# A nanobody against a phosphopantetheine attachment site

The surface this nanobody covers is a largely hydrophobic helix face, flanked by loops and short helical stretches that offer polar groups. It belongs to a phosphopantetheine attachment site domain from Flavobacteriaceae. All structures and binding outcomes here are computer predictions, and none is measured.

Target sequence: MKSEELSVKSHKLWSDVLSNEKINREEDFFDQGGTSLSLIELISKTKEHFSVSLKASDFEEGLSLEIYEGLILKSMNKEPQKVV

Starting nanobody: EVQLLESGGGLVQPGGSLRLSCAASGRTISSLAIAWFRQAPGKERELVSEISRGGNIYYADSVKGRFTISRDNSKNTLYLQMNSLKPEDTAVYYCNAFELTDDGLTMYWGQGTLVTVSS

Folding the sequences together gives this model.
């Protein structure tokens, strides 16, 4: 996937989940209004839109939009083509 | 395992104050996201306030400036100081702890404490 396309989709998803059109890419999710409920929503929508299951170990260094996008991109580059 | 026990609910007049307490056992609350939710009759349960595991504090817009969340790690207890109470604050208030592990997410709930704000 192109990083530009991922960045647009990720920004929109975070904006929707946080109900905030301005997302700081380096600031932690919880520092930008994130809560347990919005994290649950983020995890669910990440699985829906990107087929990625976020885990606690993925956030040990924090959860910024930059870190999030890196996780999604790594998964997409390694994911085999799904069999129809 | 986390066990949560709420107390401090009751009947109060508009403009009054109450302090809710949530005693936790089984784990230290400093290692969890911990929160107050409420559910009014006929409505969905809503998040009132939360202290994240990193110490960040959230308030719902409807309670900002009136409610204060805090915790006492030495007593393993979460508090909600509710001031300037209004009839629309009438609800059952629940203590909640949230944890995400590699096995999934877990929420722990108390039994709830009723707050009634009425003339």
């Amino acid at each position: 996937m192109k990083s530009e396309e991922l960045s647009v989709k990720s920004h929109k998803l975070w904006s929707d989940v946080l109900s905030n059109e301005k997302i700081n890419r380096e600031e932690d999710f919880f520092d930008q209004g994130g809560t347990s409920l919005s994290l649950i929503e983020l995890i669910s929508k990440t699985k829906e839109h990107f087929s990625v299951s976020l885990k606690a170990s993925d956030f040990e260094e924090g959860l910024s939009l930059e870190i999030y996008e890196g996780l999604i991109l790594k998964s997409m580059n390694k994911e085999p083509q799904k069999v129809v | 395992e986390v066990q949560l026990l709420e107390s401090g609910g009751g009947l109060v007049q508009p403009g009054g104050s109450l302090r809710l307490s949530c005693a936790a056992s089984g784990r230290t609350i400093s290692s969890l996201a911990i929160a107050w939710f409420r559910q009014a009759p006929g409505k969905e349960r809503e998040l009132v306030s939360e202290i994240s595991r990193g110490g960040n504090i959230y308030y719902a817009d409807s309670v900002k400036g009136r409610f204060t969340i805090s915790r006492d790690n030495s007593k393993n207890t979460l508090y909600l100081q509710m001031n300037s109470l209004k009839p629309e604050d009438t609800a059952v208030y629940y203590c909640n702890a949230f944890e995400l592990t590699d096995d999934g997410l877990t929420m722990y709930w108390g039994q709830g404490t009723l707050v009634t704000v009425s003339s």

Residues are numbered sequentially along each chain, without an antibody numbering scheme. Binder framework residues F37 and L47 rest on target L37. The CDR2 loop lies along target F30 to S36, while CDR3 crosses target L39, I40 and I43 to reach A56 and F59. Each trial modifies the working design, the best so far, and is compared with it.

## The helix face and the edge at target D31

Trial 1 changes F to Q at position 98 and D to T at position 102. Binder F98 lies against target S36, L39 and I40, and binder D102 hydrogen-bonds to target A56 and S57. The variant shows greatly reduced predicted binding and is set aside. It has no reliable docked arrangement. A polar amide probably suits the hydrophobic helix poorly, although the change at 102 may also contribute.

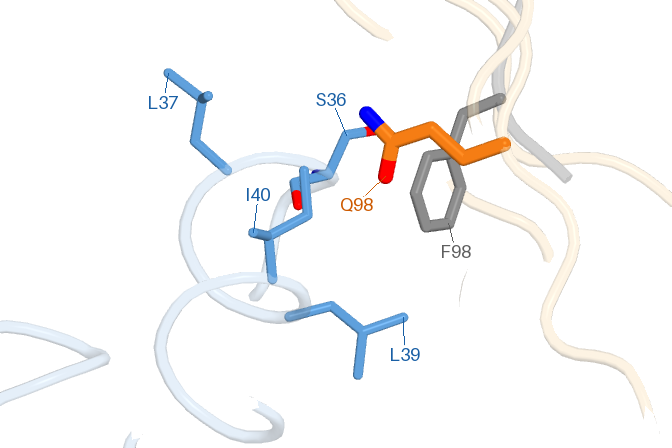
F to Q at position 98, with the old side chain in gray, the new one in orange, and target S36, L37, L39 and I40 in blue. Throughout, dashed lines are the polar contacts of just the one model drawn; only those that persist from model to model count as bonds in the text.

Trial 2 changes N to R at position 56 and L to Y at position 105. Binder N56 hydrogen-bonds to target D31, and binder L105 touches target I40. Put simply, the pair is predicted to make the binder stick much more tightly, and both substitutions enter the working design. R56 forms a salt bridge with target D31 and leans on target F30, while Y105 stays on target I40. Binder L100 trades target I43 for L39, and binder D102 loses its bonds to the target backbone. Charge pairing plausibly helps, but its share cannot be separated from the tyrosine's.

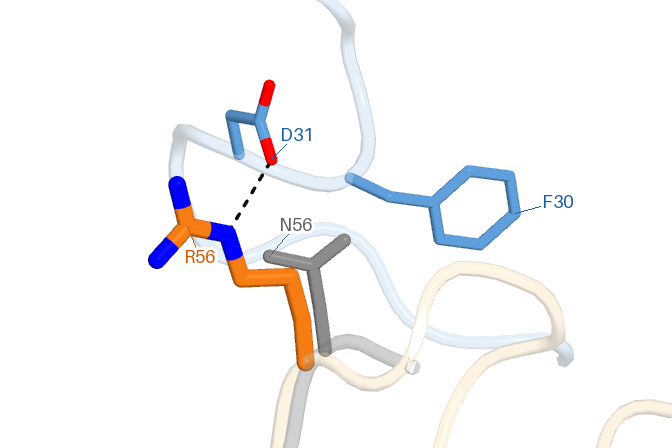
N to R at position 56, beside target F30 and D31.

Trial 3 changes F to Y at position 98, over target S36, L39 and I40, and Y to L at position 105, on target I40. With this pair, predicted binding suffers badly, and the working design stands. The complex cannot be modelled with confidence. Leucine at 105 allowed docking in the starting design, so suspicion falls on the added hydroxyl at 98, which may be hard to bury against the helix.

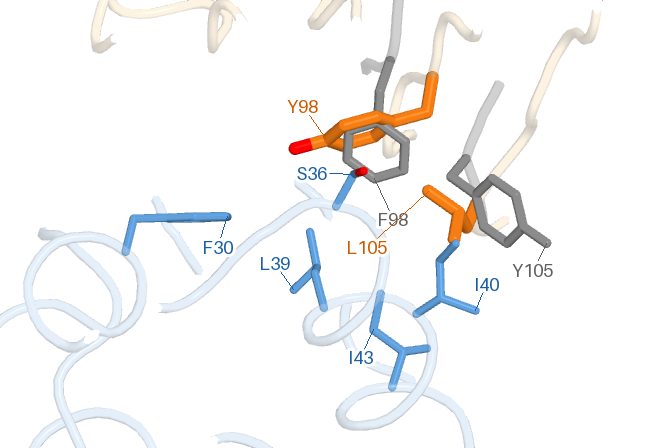
F to Y at position 98 and Y to L at position 105, with target F30, S36, L39, I40 and I43.

Trial 4 changes F to R at position 98 and Y to R at position 105, replacing rings that share target I40. The variant shows far weaker predicted binding and is dropped. No dependable placement emerges, perhaps because the aliphatic side chains of the helix cannot compensate for stripping water from charged groups.

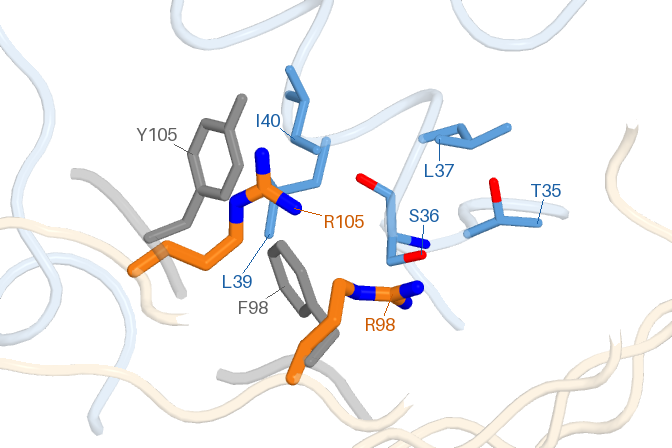
F to R at position 98 and Y to R at position 105, overlaid on the earlier pose with target T35, S36, L37, L39 and I40.

## Target F30 and the neighbouring helix

Trial 5 changes S to N at position 52 and R to L at position 53. Binder S52 touches target F30, while binder R53 has no lasting contact. In short, these substitutions are expected to make the binder hold much more tightly, and both are kept. N52 stays against target F30 and hydrogen-bonds to the backbone of target F30 and G34. L53 now meets the F30 ring. The pair appears to serve both the polar backbone and the nonpolar side chain of this target residue.

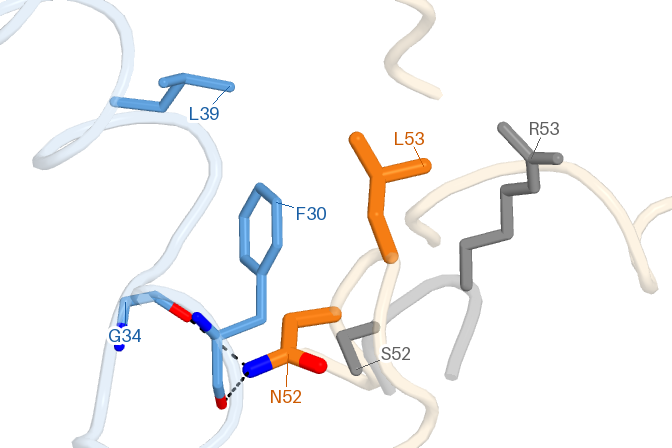
S to N at position 52 and R to L at position 53, with target F30, G34 and L39.

Trial 6 changes N to L at position 52, the partner of the target F30 and G34 backbone, and G to A at position 54, which grazes target F30. Here predicted binding suffers severely, and neither substitution is kept. L52 still touches target F30, but its side chain cannot hydrogen-bond, a likely cause. Binder A54 finds no steady partner, binder L53 leaves target F30, and binder E50 loses its packing against target T35.

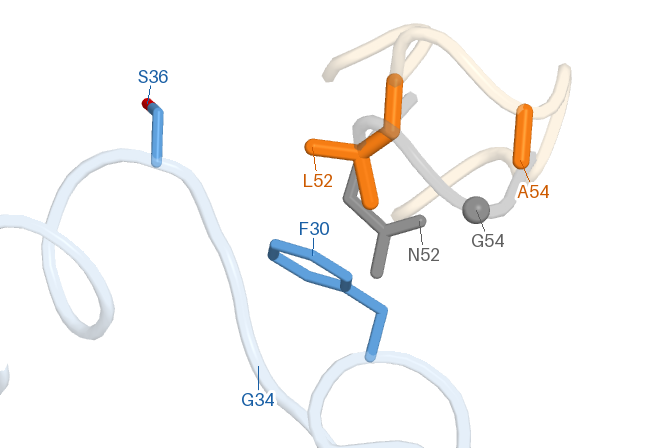
N to L at position 52 and G to A at position 54, with target F30, G34 and S36.

Trial 7 changes G to F at position 54, at the fringe of target F30, and Y to F at position 105, on target I40. The variant shows much poorer computed binding and is discarded. The new rings rest on target F30 and I40 respectively, and binder D102 regains its bonds to the target backbone. However, binder N52 loses its backbone bonds and binder L47 leaves target L37. Bulk at 54 may unseat CDR2, though the missing hydroxyl at 105 could also matter.

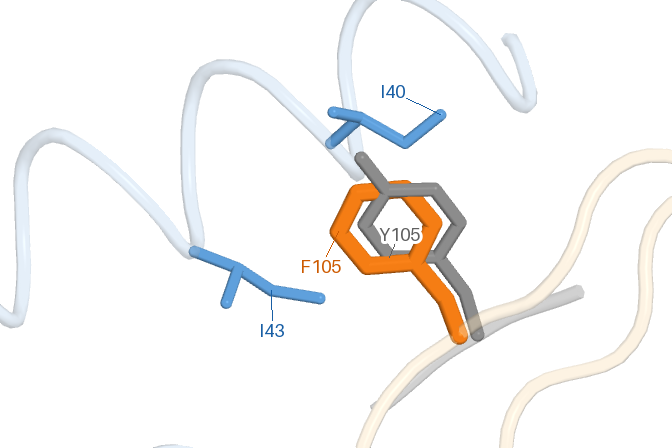
Y to F at position 105, beside target I40 and I43.

Trial 8 changes F to K at position 98, over target S36, L39 and I40, and Y to L at position 105, on target I40. Put simply, the binder is predicted to stick far less tightly, so the working design stays. The docking is again uncertain. As with arginine, a charge at 98 probably fits the hydrophobic helix badly, and losing the tyrosine may add to the cost.

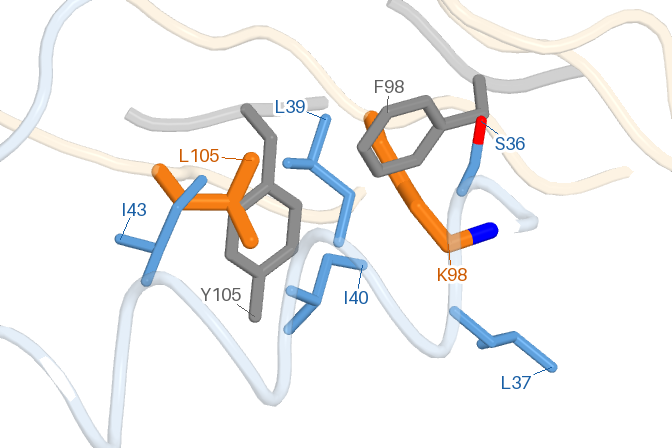
F to K at position 98 and Y to L at position 105, with target S36, L37, L39, I40 and I43.

Trial 9 changes E to D at position 50, N to L at position 52 and L to M at position 53. Binder E50 touches target T35 and hydrogen-bonds to the side chain and backbone of target S36. Binder N52 bonds to the target F30 and G34 backbone, and binder L53 touches F30. As for this combination, predicted binding falls steeply, and it is rejected. No trustworthy complex forms. The shorter aspartate may fall short of target S36, compounding the loss of the amide at 52.

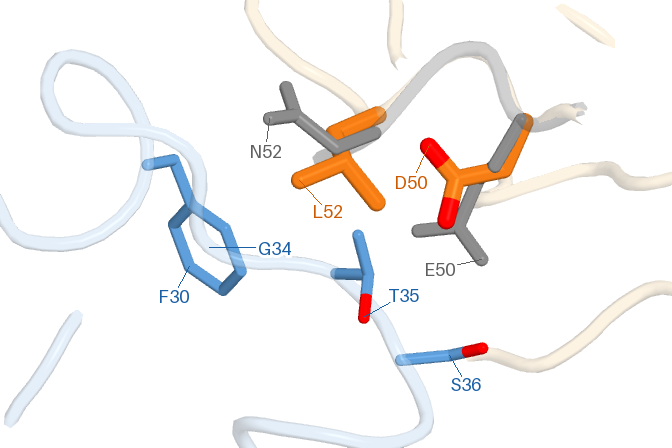
E to D at position 50 and N to L at position 52, overlaid on the earlier pose with target F30, G34, T35 and S36.

Trial 10 changes G to E at position 54 and D to E at position 102, where the old residues only brush target F30 and K55 respectively. The variant shows reduced predicted binding and is not retained. E102 remains marginal. E54 reaches target F30 but brings its negative charge near target D28, so repulsion is a reasonable explanation.

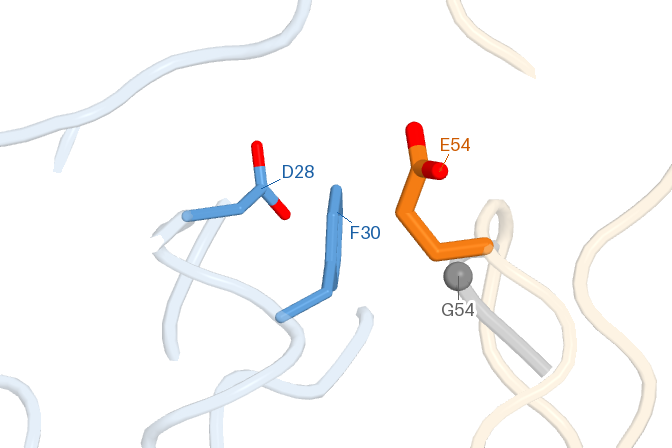
G to E at position 54, near target D28 and F30.

Trial 11 changes N to I at position 52, beside the target F30 and G34 backbone, and F to W at position 98, over target S36, L39 and I40. In plain terms, the modelled binder holds far less tightly, and the pair is dropped. Its position on the target is unresolved. Isoleucine lacks asparagine's bonding groups, and tryptophan may be too large for its site.

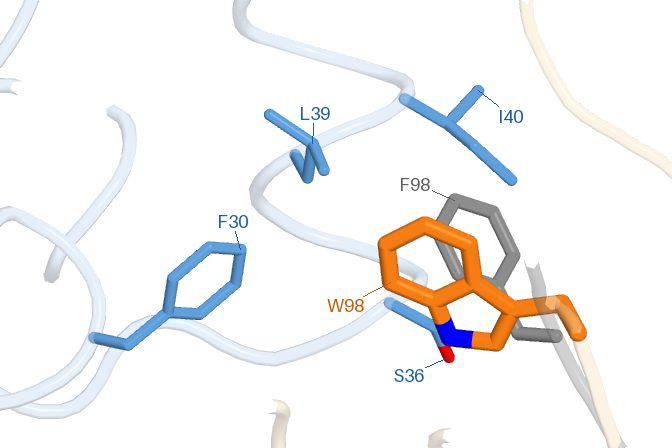
F to W at position 98, overlaid on the earlier pose with target F30, S36, L39 and I40.

Trial 12 changes G to E at position 54, bordering target F30, and F to G at position 98, over target S36, L39 and I40. On these substitutions, predicted binding suffers greatly, and the working design is unchanged. G98 holds no steady contact, E54 again approaches target D28, and the binder shifts. Binder R56 pairs with target D28 and binder L100 reaches target I43 and K55, but binder N52 loses its backbone bonds and binder L53 leaves target F30. An empty space at 98 probably adds to the repulsion.

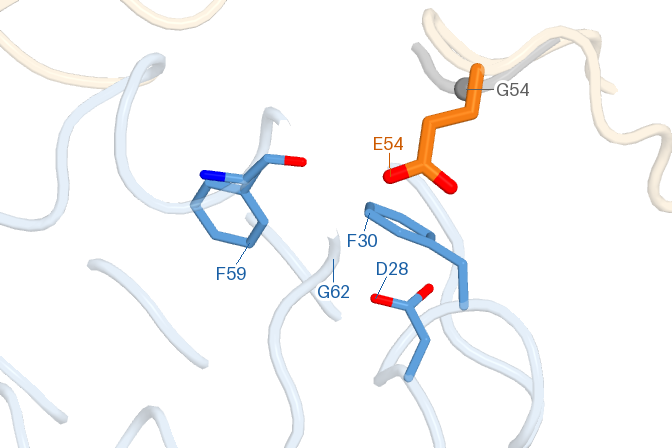
G to E at position 54, with the old binder overlaid on the new pose and target D28, F30, F59 and G62 shown.

## The patch at target F59 and the rim of the site

Trial 13 changes L to H at position 53, on target F30, and L to F at position 100, among target L39, A56 and F59. The variant shows weaker predicted binding and is set aside. F100 extends to target I43, L54 and K55, and binder D102 bonds to the target backbone again. Yet H53 has no stable partner, and binder N52 loses its backbone bonds. The broader CDR3 contact apparently fails to repay the losses in CDR2.

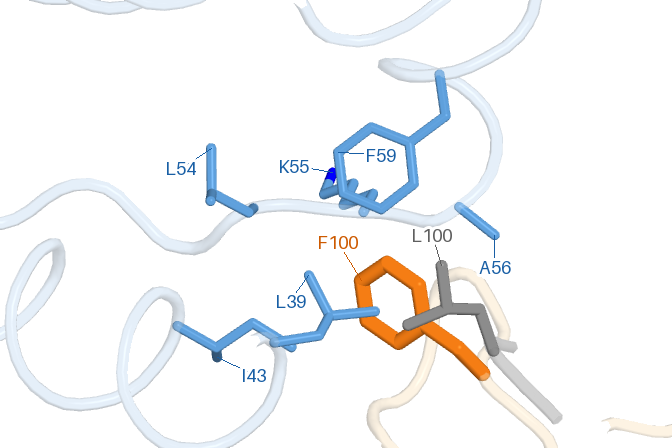
L to F at position 100, among target L39, I43, L54, K55, A56 and F59.

Trial 14 changes L to I at position 53, R to W at position 56 and Y to E at position 58. The old residues meet target F30, D31 and T35 respectively. Put simply, the binder is expected to stick less tightly, and none of these is kept. I53 still touches target F30, W56 replaces the salt bridge to target D31 with a hydrogen bond, and E58 lies on target G33 and T35. Binder L47 leaves target L37. Losing positive charge and adding negative charge near an acidic edge may together explain the decline.

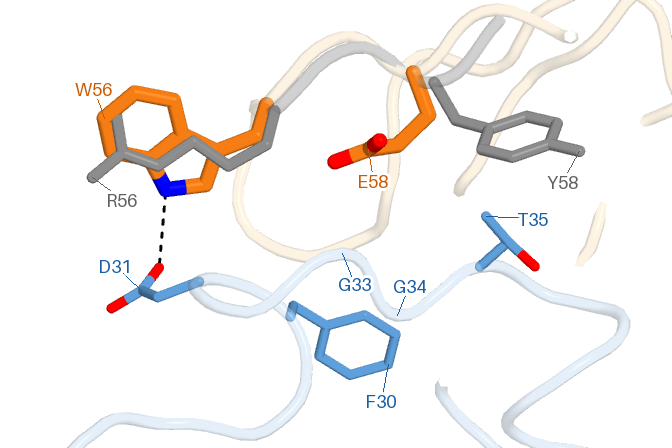
R to W at position 56 and Y to E at position 58, with target F30, D31, G33, G34 and T35.

Trial 15 changes L to Y at position 32, F to L at position 98 and M to Q at position 107. Binder L32, in CDR1, has no regular target contact, F98 covers target S36, L39 and I40, and M107 touches target I40. With this combination, predicted binding improves, and all three substitutions join the working design. L98 rests on target S36 and I40, Q107 keeps the I40 contact, and Y32 still has no steady partner. Leucine preserves a nonpolar side chain of moderate size at 98, but the contacts do not explain the gain.

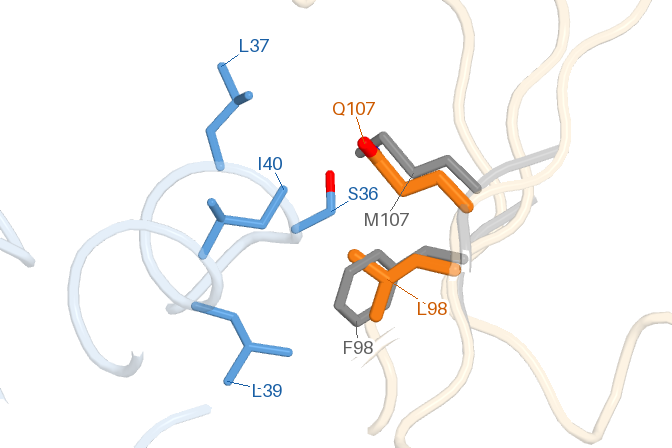
F to L at position 98 and M to Q at position 107, with target S36, L37, L39 and I40.

Trial 16 changes N to T at position 52, L to F at position 100 and G to D at position 104. Binder N52 bonds to the target F30 and G34 backbone, L100 meets target L39, A56 and F59, and G104 skims target L54. The variant shows sharply reduced predicted binding and is discarded. The binder moves, with T52 merely touching target F30, F100 lying on target L39 and I43, and D104 unengaged. Binder L47 and L53 lose their packing on target L37 and F30, and binder T101 loses a backbone bond to target A56. Both loops seem to lose their anchoring.

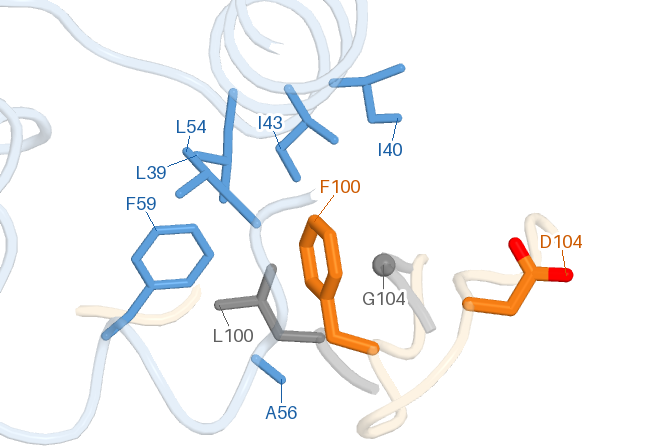
L to F at position 100 and G to D at position 104, with target L39, I40, I43, L54, A56 and F59.

Trial 17 changes G to S at position 54, R to I at position 56 and Y to I at position 58. Binder G54 grazes target F30, R56 pairs with target D31, and Y58 rests on target T35. Simply put, the binder is predicted to stick about as before, and the working design is retained. I56 makes only faint contact, but S54 touches target F30 and hydrogen-bonds to target D28 and D31. I58 stays on target T35, and binder L98 reaches target L39. The serine's bonds may offset the lost salt bridge.

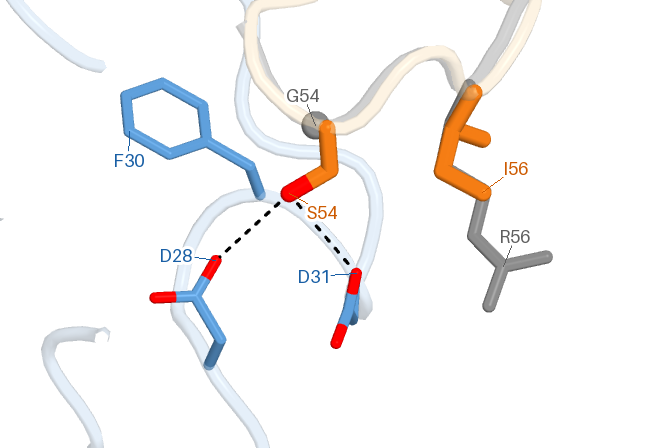
G to S at position 54 and R to I at position 56, with target D28, F30 and D31.

Trial 18 changes N to G at position 52, beside the target F30 and G34 backbone, and L to F at position 100, among target L39, A56 and F59. For this pair, predicted binding suffers heavily, and neither is adopted. G52 only brushes target S36, while F100 moves onto target S36, L39, I40 and I43. Binder D102 recovers its backbone bonds, but binder R56 loses its packing against target D31. The missing amide at 52 and the ring's departure from target A56 and F59 may both contribute.

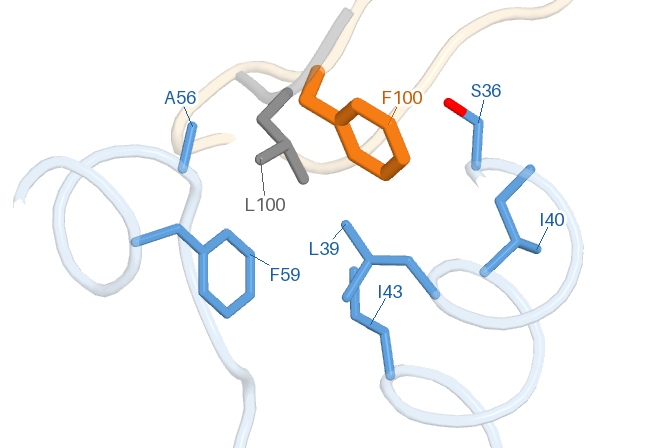
L to F at position 100, with target S36, L39, I40, I43, A56 and F59.

## What this target wants

The best design overall comes from trial 15 and carries the substitutions of trials 2, 5 and 15. Its interface is modelled with confidence, and its predicted binding is far better than that of the starting nanobody.

Final nanobody: EVQLLESGGGLVQPGGSLRLSCAASGRTISSYAIAWFRQAPGKERELVSEINLGGRIYYADSVKGRFTISRDNSKNTLYLQMNSLKPEDTAVYYCNALELTDDGYTQYWGQGTLVTVSS

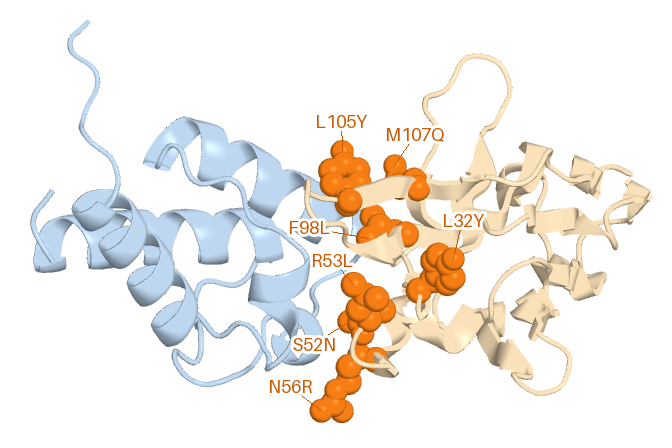
The whole final complex, with the target in pale blue, the binder in pale orange, and side chains that differ from the start as orange spheres.

In CDR2, the predictions favor binder E50 bonding to target S36, asparagine at 52 bonding to the target F30 and G34 backbone, and a nonpolar residue such as leucine at 53 on target F30. The acidic edge at target D28 and D31 suits arginine at 56, or a hydrogen-bond donor such as serine at 54. Binder Y58 covers target T35, and the unvaried framework residues F37 and L47 cover target L37.

In CDR3, they favor leucine or phenylalanine at 98 against target S36 and I40, and leucine at 100 among target L39, A56 and F59. Binder Y105 covers target I40 and I43, Q107 touches target I40, and the T101 backbone bonds to target A56.

Because every trial combines substitutions, these preferences are inferences. The predictions argue against polar, charged, oversized or absent side chains at 98, against replacing N52, and against an acid near target D28. They also discourage extra bulk at 54 or 100, where new contacts repeatedly come with the loss of binder N52's hold on the target backbone.